# Designing a minibinder for a Nitrospirota universal stress protein

An exposed strand poses a chemical problem: its backbone needs hydrogen-bond partners, while the side chains around it mix greasy and charged surfaces. The target, a universal stress protein from Nitrospirota or possibly one domain of it, presents such a site to a 68-residue minibinder.

Target sequence: MYKRILVAFDGSRYSNKAVKEAVDLAKVSGAELLIVTAVDITDEFESQAPGLTDKMTEKAKKLLDKVTKKIAAVNIKINGEVHVGDPFDVIVNIAKRKKADLIVMGSHGRTGIVRLLMGSVAARVIGHAPCNVLIVKP

Starting binder: MLSLAELRRGVRRALSTVDTTGVRVEVSRDDHGNAIFDFRHKDTDVTVAAPEPGIPDALELLKVRAAR

Backbone model:
């Protein structure tokens, strides 16, 4: 039975469905839910638009607050975290550090190509995750 | 080292002794050569990717999800 579920969230319809799936699993298992959002900004982009990282982080925090408020009425322990970095690195490293025993994510992100069955972030996470990975398709 | 086909057949044989009706498995290897098992139940829209130690939990998750 799961104790700590990490769900990757980027605000897309895919990740919203992944959050719903993760909440349902946490309710039946009694697991804690950690919602993780990565702000994917390269040093190259930051140098071209100073302050972009801060703006994107604040946007991500607001989006994360909105989704956690929607599910706050559910009687499960929920935490949200925003991290700057490559989504793959963020997801895998946070899963290791928090000792997540399940990662839940959508098959695609905000810019996913639908005709591909699985986005590149999801494929990379599967290959390196410290635990099982549940992929939610649209 | 077993081929992906041999791994898949081995998992299918092991699954034949448990209730896995509607479950499909595909096998791949990660960049380090470790086997990764992708399970899907025909009545669900989810896939569970698991390393070998994670297989029992993956099957239980699919069973719960398929029952909803």
């Amino acid at each position: 039975m799961y104790k700590r579920i990490l769900v990757a969230f980027d605000g897309s319809r895919y990740s919203n469905k992944a959050v719903k799936e993760a909440v349902d699993l946490a309710k039946v298992s009694g697991a804690e839910l950690l919602i993780v959002t990565a702000v994917d900004i390269t040093d190259e982009f930051e140098s071209q638009a100073p302050g972009l990282t801060d703006k994107m982080t604040e946007k991500a925090k607001k989006l994360l607050d909105k989704v956690t408020k929607k599910i706050a009425a559910v009687n499960i322990k929920i935490n949200g975290e925003v991290h700057v970095g490559d989504p793959f690195d963020v997801i895998v490293n946070i899963a290791k550090r928090k000792k997540a025993d399940l990662i839940v994510m959508g098959s695609h992100g905000r810019t996913g190509i639908v005709r591909l069955l699985m986005g590149s972030v999801a494929a990379r996470v599967i290959g390196h995750a410290p635990c099982n990975v549940l992929i939610v398709k649209p | 080292m077993l081929s992906l086909a041999e791994l898949r057949r081995g998992v299918r044989r092991a699954l034949s002794t448990v209730d896995t009706t509607g479950v499909r498995v595909e096998v791949s290897r990660d960049d380090h050569g470790n086997a990764i098992f992708d399970f899907r139940h025909k009545d669900t829209d989810v896939t569970v990717a698991a390393p070998e130690p994670g297989i029992p939990d993956a099957l239980e998750l699919l069973k719960v999800r398929a029952a909803r």

The binder's third strand pairs with target residues V133 to K137, and its second helix lies near target Y2, E21 and L25. All structures and outcomes here are computed predictions, not experimental results. Each step mutates the binder's parent sequence, meaning the best design so far, and is compared with it.

## Step 1

Problem: What does V46T/T47V do in the third strand? V46 rests against target L134 and V136, and T47 pairs with the backbone of target I135.

Solution: The predicted effect is strongly negative, and the parent sequence stays. No reliable pose emerges. A hydroxyl at 46 may suit its greasy neighbours poorly, but neither mutation is tested alone.

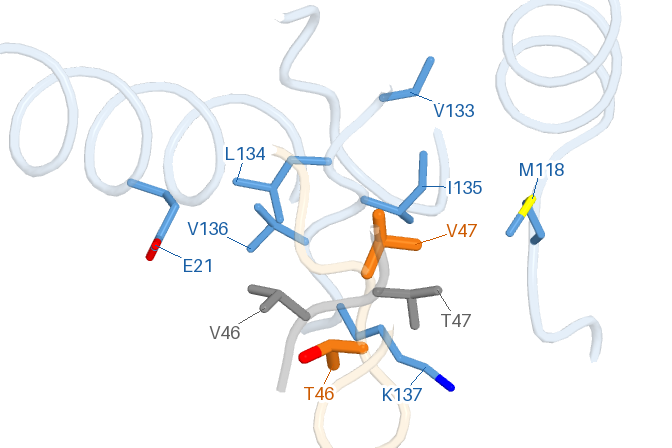
V46T/T47V laid onto the earlier pose near target L134, I135 and V136, with old side chains gray, new ones orange and target residues blue. In every panel, a dashed line is a polar contact in that particular model; the text goes by what most predictions agree on, which may be fewer bonds.

## Step 2

Problem: T47 hydrogen-bonds to target I135 through its backbone. What follows from T47S, which removes a methyl group?

Solution: The predicted effect is positive, so S47 joins the parent sequence. The backbone bond persists, and the contacts do not explain the gain.

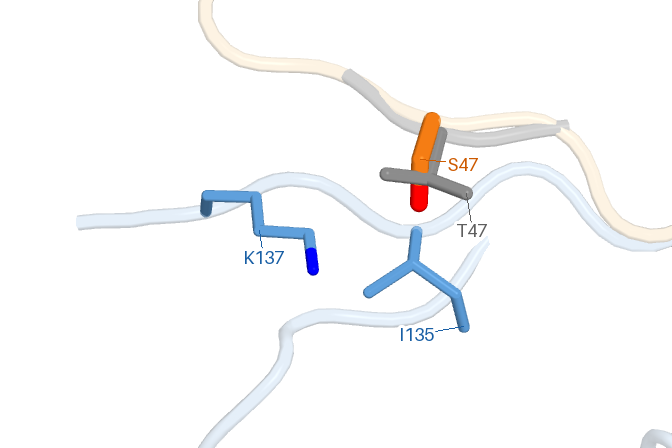
T47S beside target I135 and K137.

## Step 3

Problem: How does V48I/R65L fare? Strand residue V48 only grazes target N132 to L134, while helix residue R65 forms a salt bridge with target E21.

Solution: This pair has a positive predicted effect and is carried forward. Both new side chains reach target L134, which binder L61 stops touching. Added hydrophobic cover may outweigh the lost salt bridge.

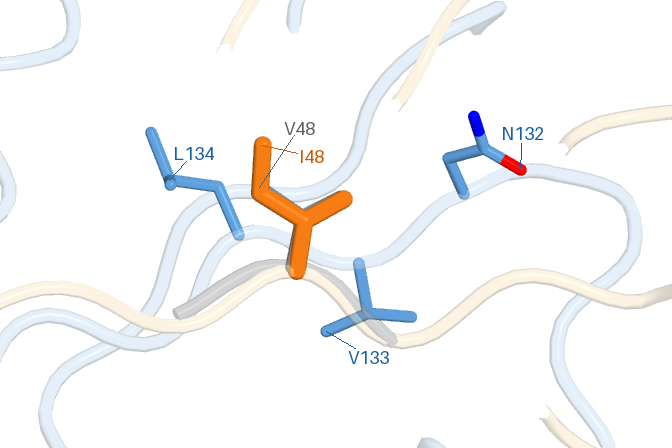
V48I beside target N132, V133 and L134.

## Step 4

Problem: Third-strand A50 has only a faint contact with target N132. What happens with A50R?

Solution: With a strongly negative predicted effect, it is dropped. The binder has no dependable placement, perhaps because a long, charged side chain cannot fit here.

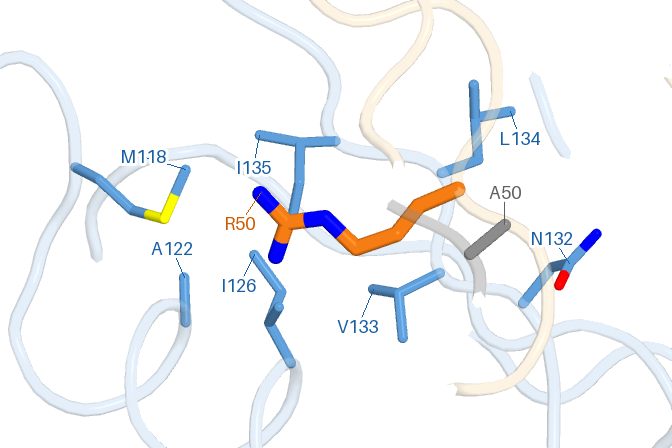
A50R laid onto the earlier pose near target I126, N132 and V133.

## Step 5

Problem: What comes of D45N/S47T? D45 forms a salt bridge with target K17 and pairs with the K137 backbone; S47 pairs with target I135.

Solution: The predicted effect is neutral, leaving the parent sequence unchanged. Both backbone pairings survive. N45 loses the salt bridge but adds a hydrogen bond to the backbone of target K137, which may compensate.

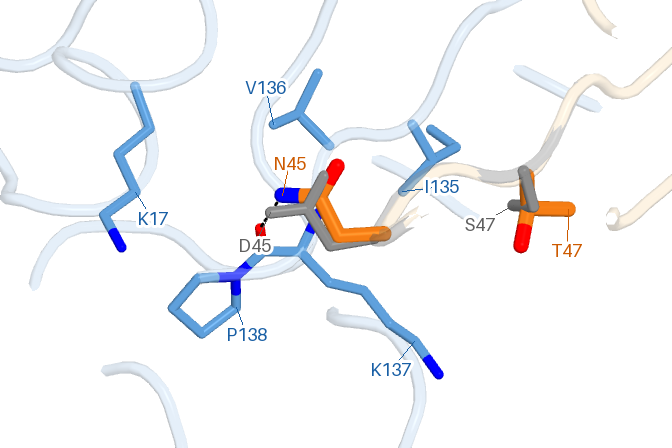
D45N/S47T near target K17, I135 and K137.

## Step 6

Problem: First-strand D30 lies against target G127, and helix residue D57 now just brushes target Y2 and N132. What does D30N/D57N do?

Solution: The predicted effect is strongly positive, and both mutations are kept. N57 packs against target Y2 and bonds to it through the backbone, while N30 merely skims target I126.

Elsewhere, binder H32 meets target G127, N34 bonds to the target I126 backbone, and D38 forms a salt bridge with target K137. Binder R40 leaves that like-charged lysine, while the D45 bridge to target K17 and L61's contact with target L102 disappear. Removing two negative charges may allow better seating, though neither mutation can be credited alone.

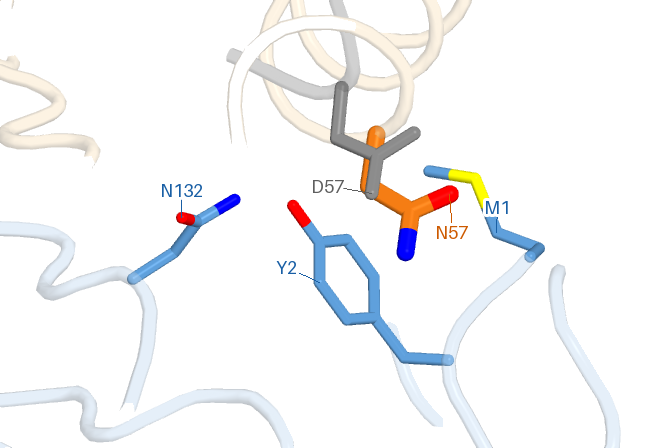
D57N beside target M1, Y2 and N132.

## Step 7

Problem: What about I48M/L61F? I48 touches target L134, and helix residue L61 nestles against target M1, Y2 and L25.

Solution: The pair is discarded, its predicted effect being strongly negative. M48 still touches L134, but F61 trades target M1 and Y2 for L134. The ring may fit poorly, although M48 could also contribute.

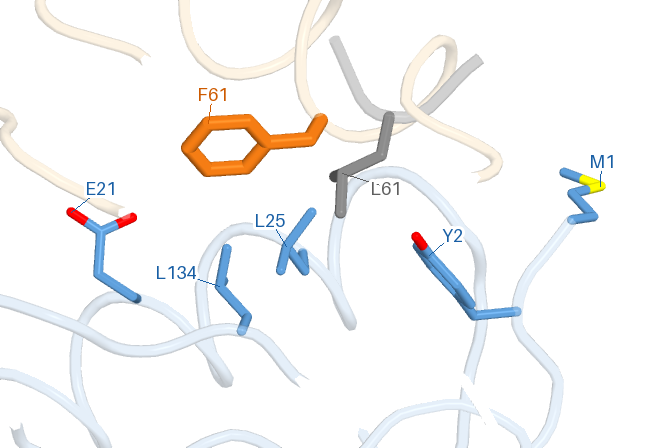
L61F among target M1, Y2, L25 and L134.

## Step 8

Problem: S47 now bonds to target K137 as well as I135, and N57 engages target Y2. How does the reversion S47T/N57D perform?

Solution: The predicted effect is sharply negative, so S47 and N57 remain. T47 loses the K137 bond, D57 hardly reaches Y2, and the binder's H32, N34 and D38 contacts vanish. Either mutation could disturb the seating.

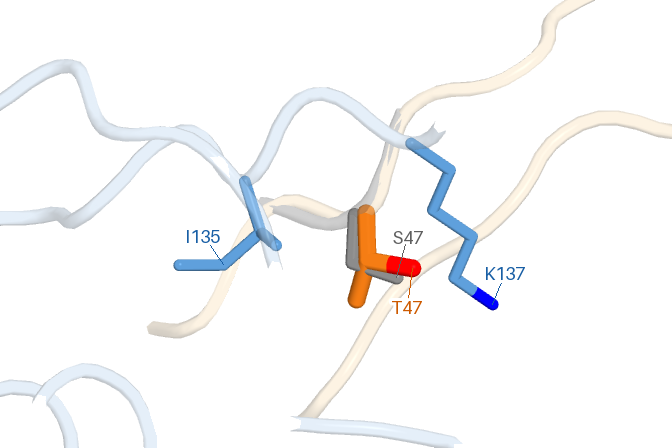
S47T beside target I135 and K137.

## Step 9

Problem: L61 contacts target M1, Y2 and L25. What does L61M do by itself?

Solution: It has a strongly negative predicted effect and is not kept. M61 gains target L102 and L134 but loses M1, and the binder's H32, N34 and D38 contacts go. Leucine's branched shape seems to matter beyond its hydrophobicity.

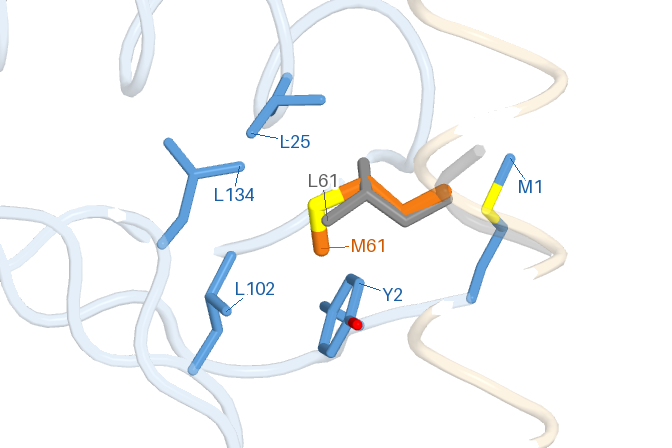
L61M among target M1, Y2, L25, L102 and L134.

## Step 10

Problem: Strand residue A49 leans on target I126 and pairs with the V133 backbone. What does A49S change?

Solution: The predicted effect is negligible, and alanine stays. S49 preserves both contacts, suggesting room for a hydroxyl, although binder S47 loses its bond to target K137.

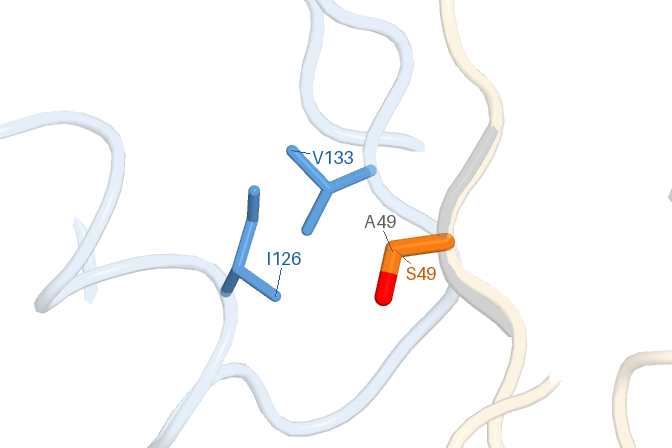
A49S beside target I126 and V133.

## Step 11

Problem: How does D45N/V46L compare? D45 now holds target K137 by backbone pairing, packing and a salt bridge; V46 touches target L134 and V136.

Solution: A neutral predicted effect leaves the parent sequence in place. N45 exchanges the salt bridge for a bond to the target P138 backbone, and L46 additionally reaches target E21. Retained pairing and hydrophobic packing probably explain the tolerance.

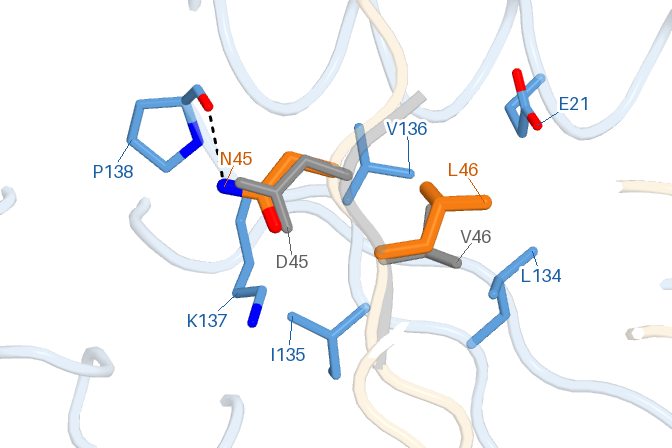
D45N/V46L near target E21, L134, V136, K137 and P138.

## Step 12

Problem: What results from A49H/G54T? A49 contacts target I126 and V133, while G54, in the second helix, bonds through its backbone to target N132.

Solution: The predicted effect is heavily negative, and neither is adopted. H49 adds target I135 and T54 bonds to N132, but the binder's H32, N34 and D38 contacts are lost. Bulk at either position may shift the binder.

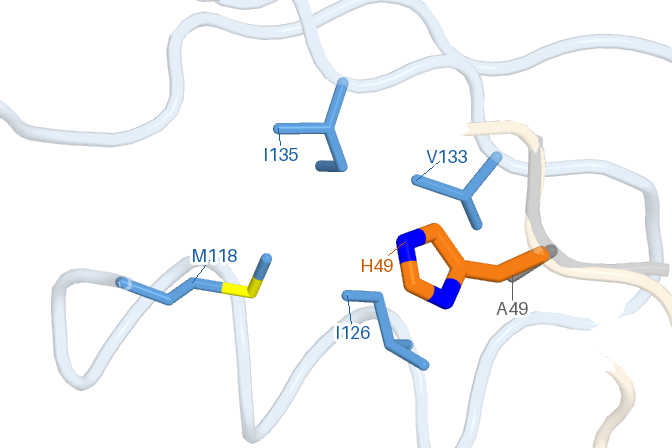
A49H near target I126, V133 and I135.

## Step 13

Problem: N30 sits at the fringe of target I126, and L65 now scarcely meets target E21 and L25. What does N30K/L65Q bring?

Solution: A strongly negative predicted effect rules the pair out. K30 rests on target G127, Q65 remains peripheral, and binder R68 gains a salt bridge with target D24. However, the binder's H32, N34 and D38 contacts disappear and its R40 approaches target K137, possibly causing repulsion.

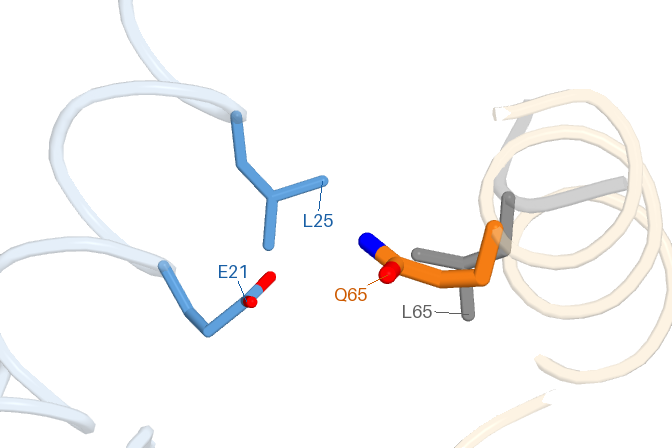
L65Q beside target E21 and L25.

## Step 14

Problem: A49 packs against target I126 and pairs with V133. What happens when A49G removes its methyl group?

Solution: The predicted effect is strongly negative, so A49 is retained. Backbone pairing survives, but the I126 packing goes, along with the binder's H32, N34 and D38 contacts. Glycine probably leaves a gap and loosens the strand.

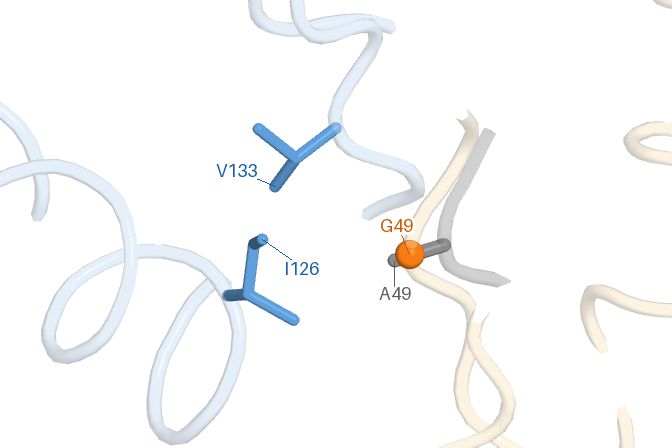
A49G beside target I126 and V133.

## Step 15

Problem: What does A49N do at this same contact with target I126 and V133?

Solution: The predicted effect is essentially nil, and the parent sequence stands. Like serine, N49 keeps both contacts while binder S47 loses its bond to target K137. A modest side chain appears sufficient, even a polar one.

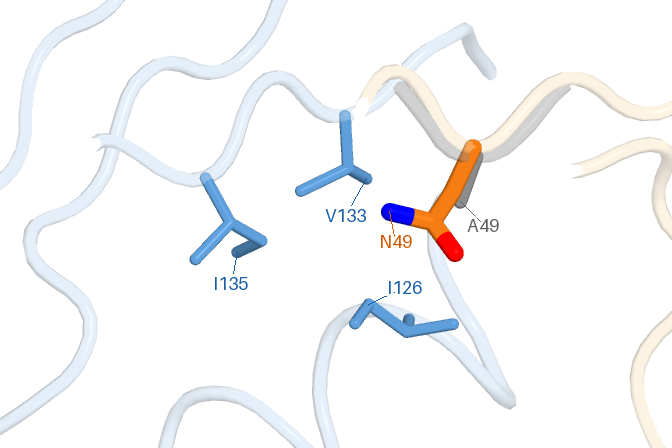
A49N near target I126, V133 and I135.

## Step 16

Problem: Loop residue P51 rests on target C131. How does P51I fare?

Solution: Its predicted effect is strongly negative, and proline stays. No trustworthy pose is found. Proline's rigid ring may shape the loop between strand and helix in a way isoleucine cannot.

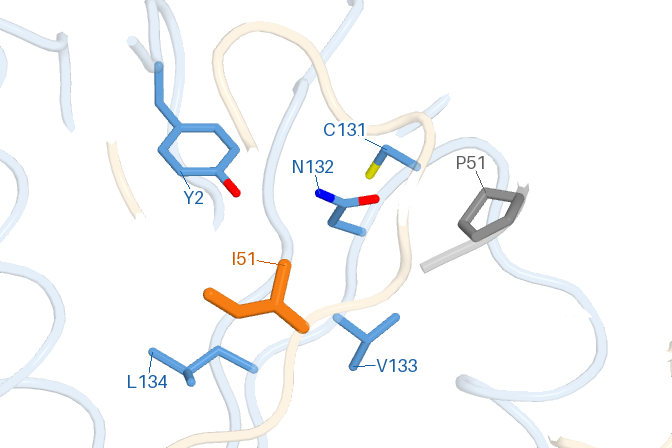
P51I laid onto the earlier pose near target C131 and N132.

## Step 17

Problem: What follows from S47E/A49F? S47 bonds to target I135 and K137, and A49 contacts target I126 and V133.

Solution: The predicted effect is strongly negative, and the pair is set aside. E47 forms a salt bridge with K137 and F49 adds target M118 and I135, yet the binder's H32, N34 and D38 contacts are lost. The larger side chains may gain local contacts at the expense of overall fit.

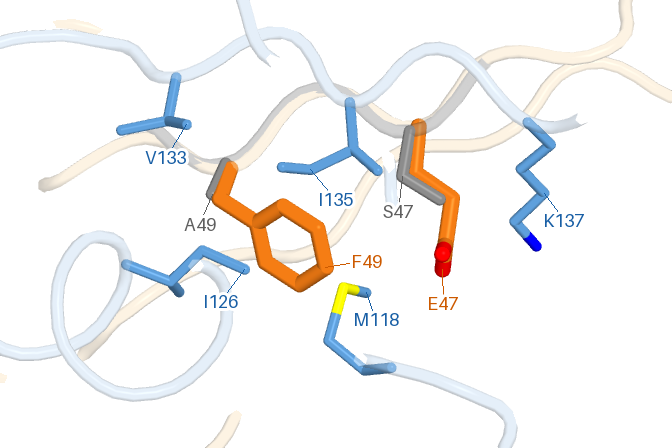
S47E/A49F near target M118, I126, I135 and K137.

## What this target wants

The best design comes from step 6 and carries D30N/T47S/V48I/D57N/R65L. Its modelled interface is confident, and the predicted effect relative to the start is strongly positive.

Final binder: MLSLAELRRGVRRALSTVDTTGVRVEVSRNDHGNAIFDFRHKDTDVSIAAPEPGIPNALELLKVLAAR

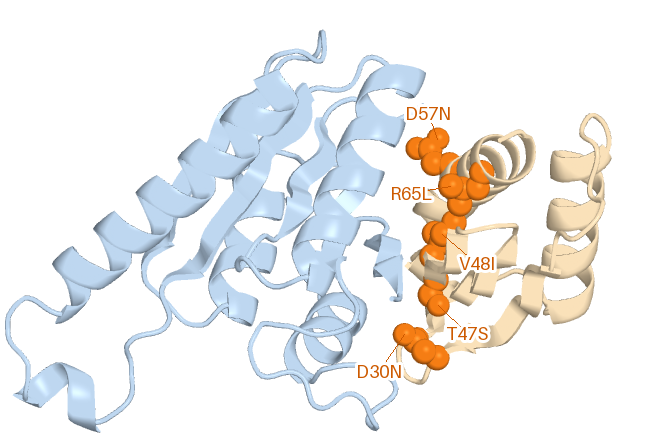
The final complex, with the target pale blue, the binder pale orange and side chains that differ from the start as orange spheres.

The predictions favor a strand whose residues 45, 47 and 49 pair with target K137, I135 and V133. Position 45 accepts aspartate or asparagine, and 47 does best with serine. Hydrophobic side chains at 46 and 48 cover target L134, while 49 needs a modest one against target I126: alanine, serine or asparagine.

Beyond the strand, they favor P51 against target C131, N57 at target Y2, and L61 against target M1, Y2 and L25. N30 and L65 belong to successful pairs, but their individual contributions are unknown. Preserve the H32, N34 and D38 contacts with target G127, I126 and K137, which many poorer variants lose.

The predictions argue against glycine at 49, arginine at 50, isoleucine at 51 and methionine at 61. Rings at 49, phenylalanine at 61 and threonine at 46 or 54 are also suspect, though tested only alongside other mutations.